Side-chain replacements in a minibinder against ThiS

The target is the sulfur carrier protein ThiS from Actinomycetes.

Target sequence: MNITLNGTQHAVSDGASITTLVSQITGRPLAANGQATDGQKLGVAVAHNSEVVPRSQWYVTALAEGDDVELVTAVQGG

Starting binder sequence: SAERRAMLIIKAILSKNTHEQVAKQFKSLEDKEEIEIHKGIMGEFIKEVEKGRFGAEGFSMKQLNELLSVLERKAAQ

Computed backbone of the complex, before any changes:
Amino acid sequence: MNITLNGTQHAVSDGASITTLVSQITGRPLAANGQATDGQKLGVAVAHNSEVVPRSQWYVTALAEGDDVELVTAVQGG
Amino acid sequence: SAERRAMLIIKAILSKNTHEQVAKQFKSLEDKEEIEIHKGIMGEFIKEVEKGRFGAEGFSMKQLNELLSVLERKAAQ
């Protein structure tokens, strides 16, 4: 299915959650509580359809066709 | 830039919510790294509104500063 991620079309698996999306974008493995399991802190903020989704709610927030997601990381890209 | 895209998350939230709804959403944050991100981009959004580069999305400057204060208090916990 297709969503809008940061203003551009992005394909995700059917049944994907915000956890799935964040793991895909950051390349980091995540636990159900949204914490990275690689021993490093992960600074990420997510809005789903213009509402803040706290890290603890990512895994229960399913994505749907045409959803609008804004995602911000604290890590500076080069 | 990444900073301008980051501020678009704040703009999106403000465009669809009342100030009370946004405050409730910010109060629901518990992860320090998330809180710091929202605080930083909210602060930058307010600066850009003051410069006339972004619209206030129907919020007064007092309301915007109150929202930043919510995040500041969360970050201090």

Every structure and every effect on binding described here is computed, and none is measured.

Following Q25F, the target is predicted to be bound far worse than by the reference, the best design so far, which is currently the starting binder. Q25, in binder helix 2, lies against target E51 and V52 and hydrogen bonds to the V52 backbone. Phenylalanine cannot make that bond, and its rigid ring may fit poorly here. The variant has no reliable bound model, so this is inference from the old contacts. Q25 stays.

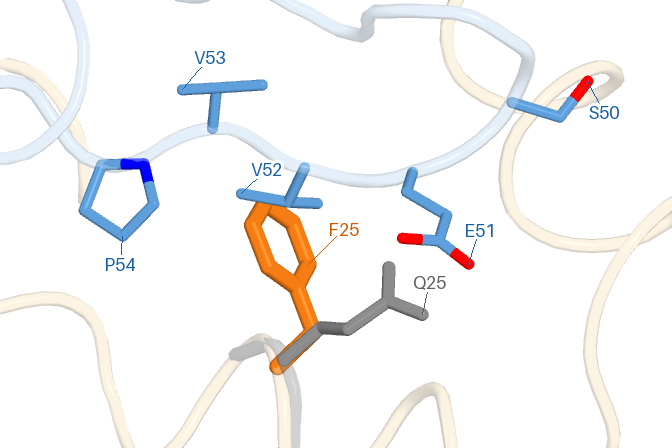
Q25F laid onto the earlier design's pose, with the old side chain gray, the new one orange, and target residues including E51, V52 and P54 blue. Only one of the repeated predictions is pictured each time, with dashes for its possible hydrogen bonds; the text counts only contacts that most of the models share.

Computed against the reference, Q25Y is strongly negative for binding. Again the binder cannot be placed with confidence. Tyrosine has a hydroxyl, but at the far end of a ring it is probably unable to stand in for the glutamine amide at the backbone of target V52. The replacement is dropped.

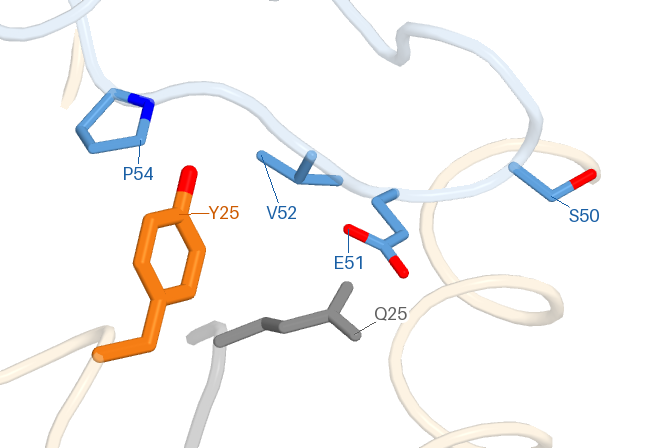
Q25Y beside target S50, E51, V52 and P54.

Summary for E34M: a large predicted setback. E34, in binder helix 3, rests on target P54 and R55, forming a salt bridge with the R55 side chain and a hydrogen bond to its backbone. Methionine still touches both residues and reaches target W58, but makes neither polar interaction. Binder I37 gains target T73, while binder A6 loses target V72. Added nonpolar contact seems a poor exchange for the carboxylate, and E34 stays.

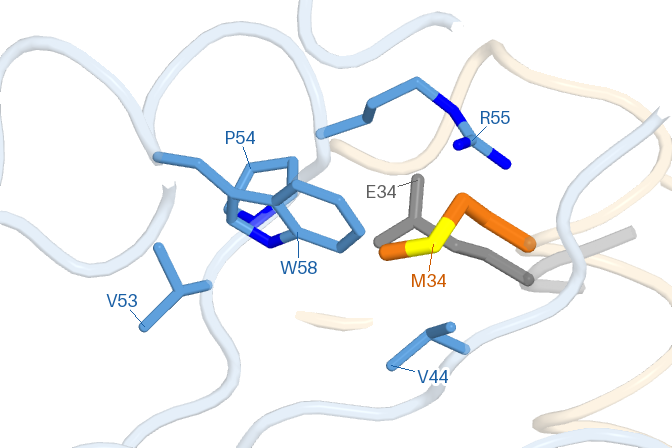
E34M with target P54, R55 and W58.

Following E33R, the target is expected to be bound worse than by the reference. E33, in binder helix 3, sits against target G43. Arginine keeps that contact and adds target K41. It also puts a positive charge by a surface that already carries K41 and R55, which probably costs more than the extra packing returns. The reference is unchanged.

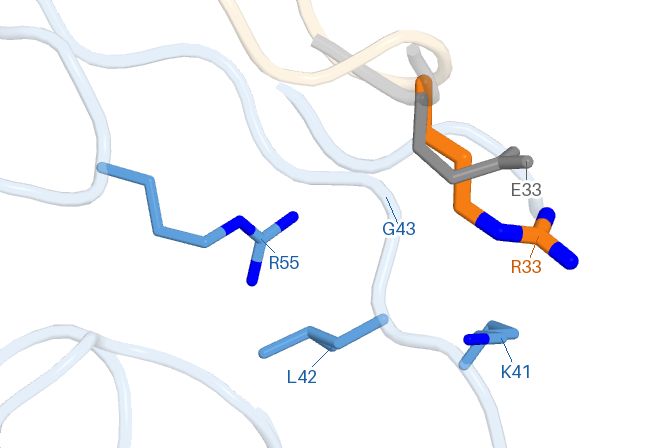
E33R with target K41, L42, G43 and R55.

Computed against the reference, E34R is strongly negative for binding. No dependable pose emerges, so the new contacts are unknown. A likely cause is that the acidic partner of target R55 becomes a like charge, one that also cannot accept a hydrogen bond from the backbone. The variant is set aside.

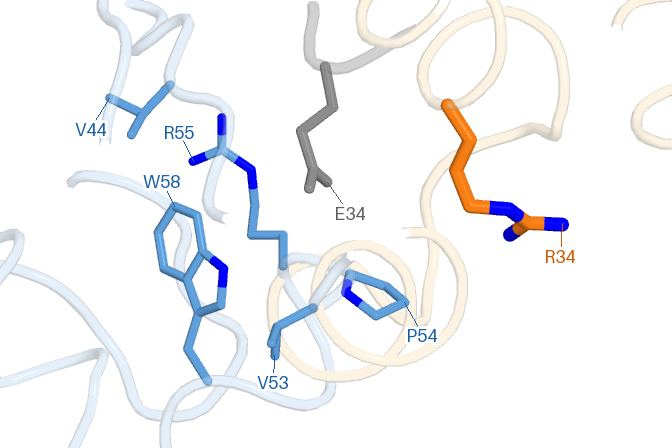
E34R laid onto the earlier design's pose, near target P54, R55 and W58.

Summary for N17H: a neutral change in predicted binding. N17, in the loop after binder helix 1, hydrogen bonds to the backbone of target S50, and histidine does the same. Either polar group appears able to do this job. With no gain, the reference keeps N17.

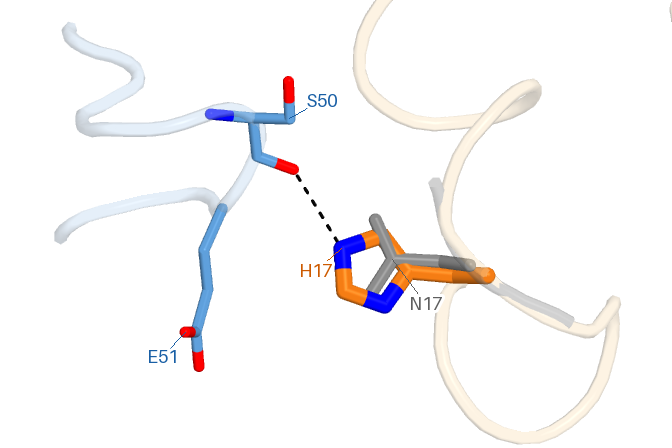
N17H beside target S50 and E51.

Following D31E, modelled binding is far worse than that of the reference. D31, in the loop before binder helix 3, hydrogen bonds to target Q35 and lies against target R55 in a salt bridge. The variant gives no trustworthy complex to inspect. Glutamate keeps the charge and adds only a methylene, which suggests that reach and geometry matter here and that charge alone is insufficient. D31 stays.

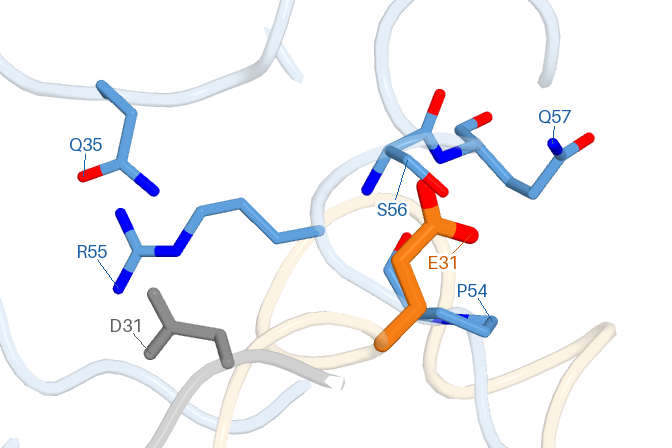
D31E laid onto the earlier design's pose, near target Q35, R55 and S56.

Computed against the reference, E34Q is strongly negative for binding. Glutamine still touches target R55, but gives up the salt bridge, the bond to the R55 backbone and the contact with target P54, and bonds to the backbone of target V44 instead. Binder E33 takes up a salt bridge with R55 and trades its packing on target G43 for hydrogen bonds to the L42 and G43 backbone. Binder A6 loses target V72, and binder I37 loses target A45. Since glutamine is nearly the same shape as glutamate, the result points to a need for the carboxylate at position 34 itself, which its neighbor cannot cover. E34 is retained.

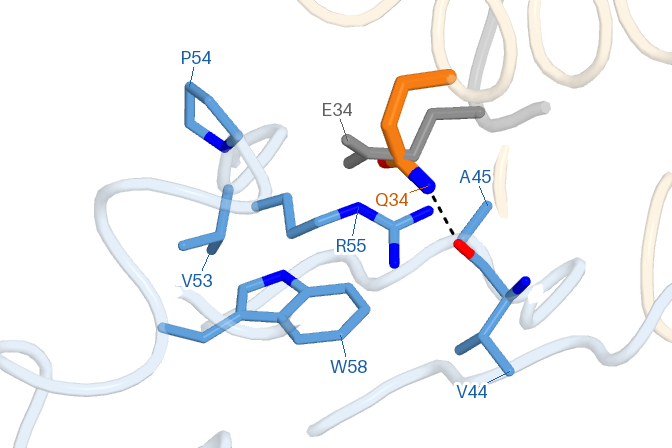
E34Q with target V44, A45, P54 and R55.

Summary for E3N: a neutral change in computed binding. Neither side chain at this position, early in binder helix 1, holds a lasting contact with the target. Elsewhere, binder E33 gains hydrogen bonds to the backbone of target L42 and G43 and a salt bridge with target R55, while binder I9 loses target A45 and binder I37 loses target V72. These distant shifts may cancel or may simply matter little. The replacement is not carried forward.

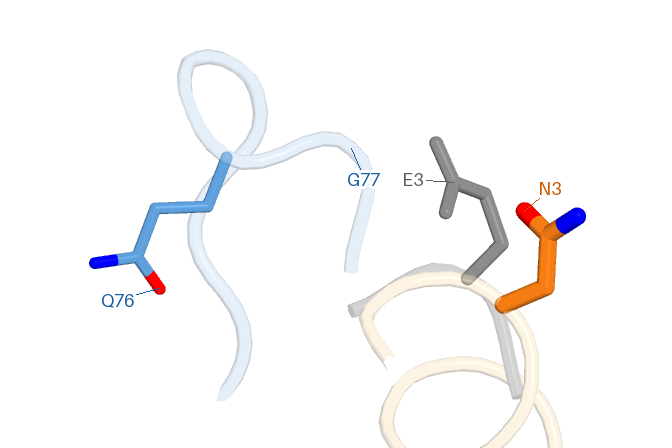
E3N with target Q76 and G77.

Following I13L, the target is predicted to be bound worse than by the reference. I13, in binder helix 1, packs against target A47 and V52. Leucine keeps V52 but leaves A47 for target S50 and E51, and binder I9, a helical turn away, loses target V46 and A47. The volume is the same, so the different branching plausibly moves the packing off the nonpolar strand toward a more polar loop. I13 stays.

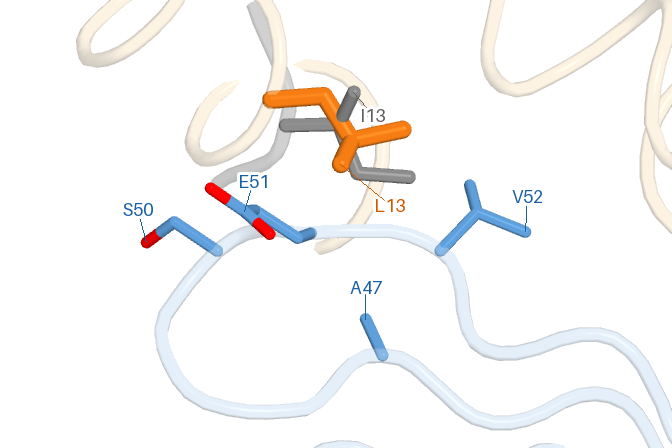
I13L with target A47, S50, E51 and V52.

Computed against the reference, I13A is negative for binding. Alanine reaches neither target A47 nor V52 and only grazes target S50. Binder Q25, F26 and L29 all lose their packing against V52 as well, suggesting that the larger side chain helps organize this cluster. New contacts from binder A12 to target S50, and from binder E33 to the backbone of target L42 and G43, apparently do not compensate. The variant is dropped.

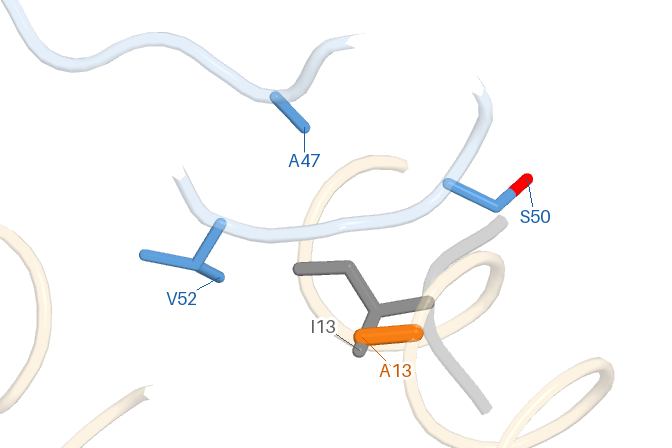
I13A with target A47, S50 and V52.

Summary for I9T: a predicted improvement. I9, in binder helix 1, lies across target A45, V46, A47, E70 and V72. The smaller threonine touches only E70 and V72, and hydrogen bonds to E70. Binder E3 gains target V75, binder I13 shifts from target V52 to S50, and binder A6 loses target V72. Binder E33 exchanges packing on target G43 for a bond to the L42 backbone. A smaller, less hydrophobic residue may sit more easily beside the charged E70 and let the helix settle, though this variant cannot separate that effect from the new hydrogen bond. The I9T variant becomes the reference.

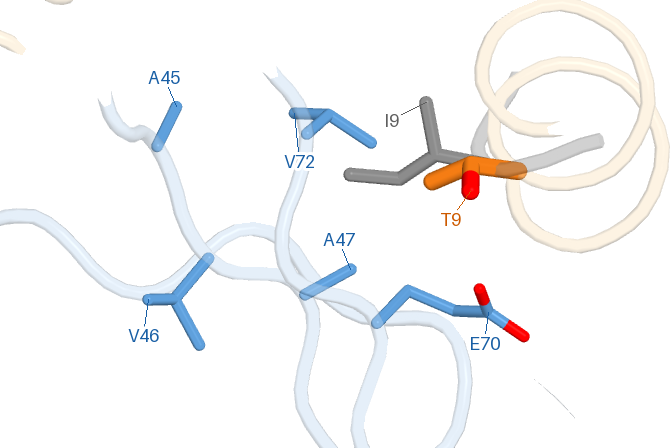
I9T with target A45, V46, A47, E70 and V72.

Following Q25R, the target is expected to be bound about as well as by the new reference. Arginine gives up the glutamine's packing on target E51 and V52 and its bond to the V52 backbone, and forms a salt bridge with E51. Binder L29 also loses V52. The exchange looks even, so the backbone bond seems dispensable if a flexible polar side chain offers something in its place. Q25 is kept.

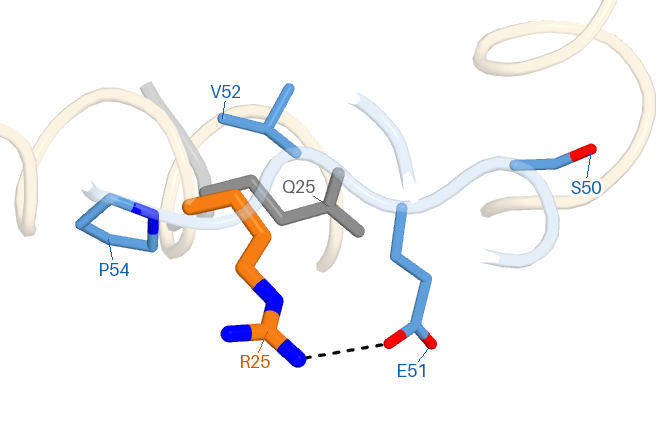
Q25R with target S50, E51, V52 and P54.

Computed against the reference, H38W is positive for binding. H38, in binder helix 3, touches target A45 and V52. Tryptophan keeps both and extends to target V46 and V72, so the larger ring probably covers this hydrophobic patch more completely. The hydrogen bond from binder T9 to target E70 disappears, yet the prediction still improves. H38W is carried forward with I9T as the reference.

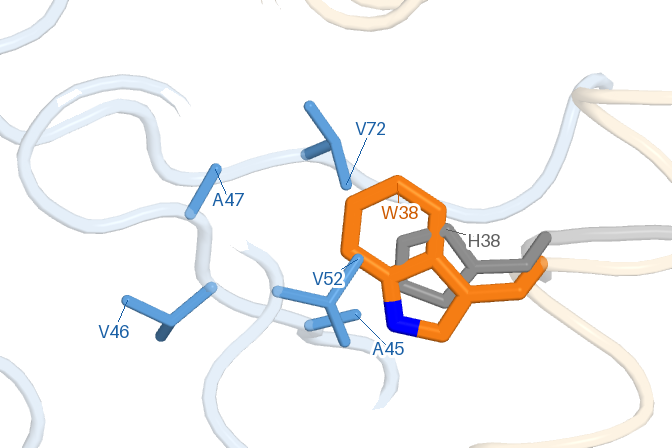
H38W with target A45, V46, V52 and V72.

Summary for E34K: a large setback in modelled binding. In the current reference, binder E34 lies on target P54 and R55 and bonds to the R55 backbone, while binder E33 forms a salt bridge with that arginine. Lysine moves to target V44, A45 and W58, bonds to the V44 backbone, and brings its positive charge close to R55. The E33 salt bridge is lost, along with the bond from binder D31 to target Q35 and the contact of binder W38 with target V46. Repulsion probably unsettles the surrounding polar network. E34 stays.

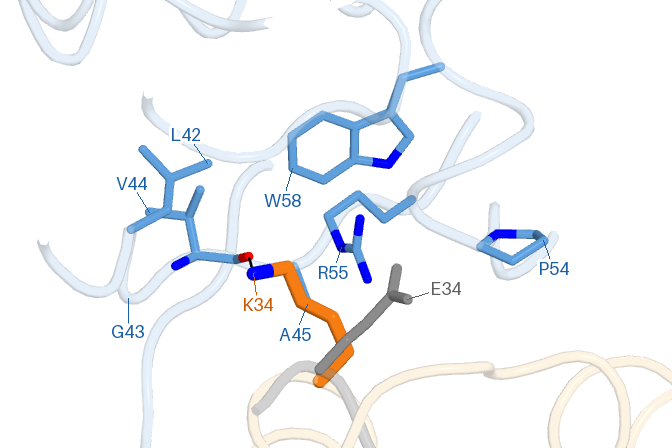
E34K with target V44, A45, P54, R55 and W58.

Following T9A, the target is predicted to be bound about as well as by the reference. Threonine touches target E70 and V72, whereas alanine keeps only E70, and binder I13 gains target A47. The hydroxyl appears unnecessary with W38 present, which suggests that the earlier gain at position 9 may owe more to removing the bulk of isoleucine than to a hydrogen bond. T9 is kept.

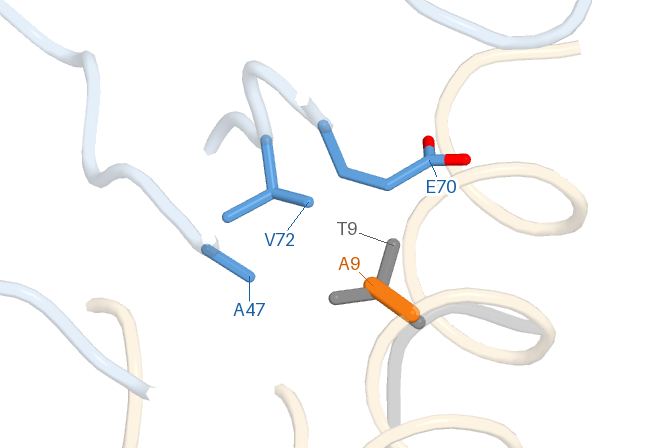
T9A with target A47, E70 and V72.

The best design overall is I9T/H38W. It is predicted to bind far better than the starting binder, and its interface is modelled with confidence.

Final binder sequence: SAERRAMLTIKAILSKNTHEQVAKQFKSLEDKEEIEIWKGIMGEFIKEVEKGRFGAEGFSMKQLNELLSVLERKAAQ

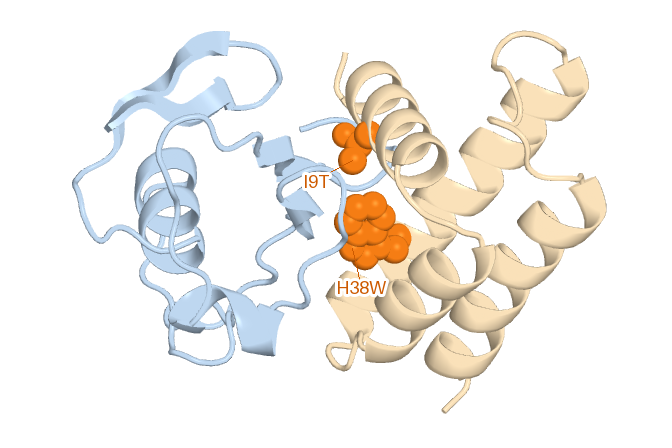
The whole final complex, with the target pale blue, the binder pale orange, and the side chains changed by I9T/H38W as orange spheres.

The predictions favor a binder that meets target R55 with acidic side chains. Binder position 34 needs glutamate among the residues tried, since methionine, glutamine, arginine and lysine all bring large predicted losses. Position 31 prefers the short reach of aspartate, and position 33, near target K41 and R55, does better with glutamate than with arginine.

On the hydrophobic patch formed by target A45, V46, V52 and V72, the predictions favor tryptophan at binder position 38. Isoleucine suits position 13 better than leucine or alanine, and position 9, beside target E70, suits a small residue such as threonine or alanine. Binder F26, L29, I37 and I41 add nonpolar packing in the final model and binder R5 pairs with target E70, but these positions are untested.

Along the target loop from S50 to V52, polar side chains are tolerated with some freedom: asparagine or histidine at binder position 17, and glutamine or arginine at 25. The choices to avoid, on these predictions, are phenylalanine or tyrosine at 25, isoleucine's bulk at 9, a longer acid at 31, and any loss or reversal of the negative charge facing target R55.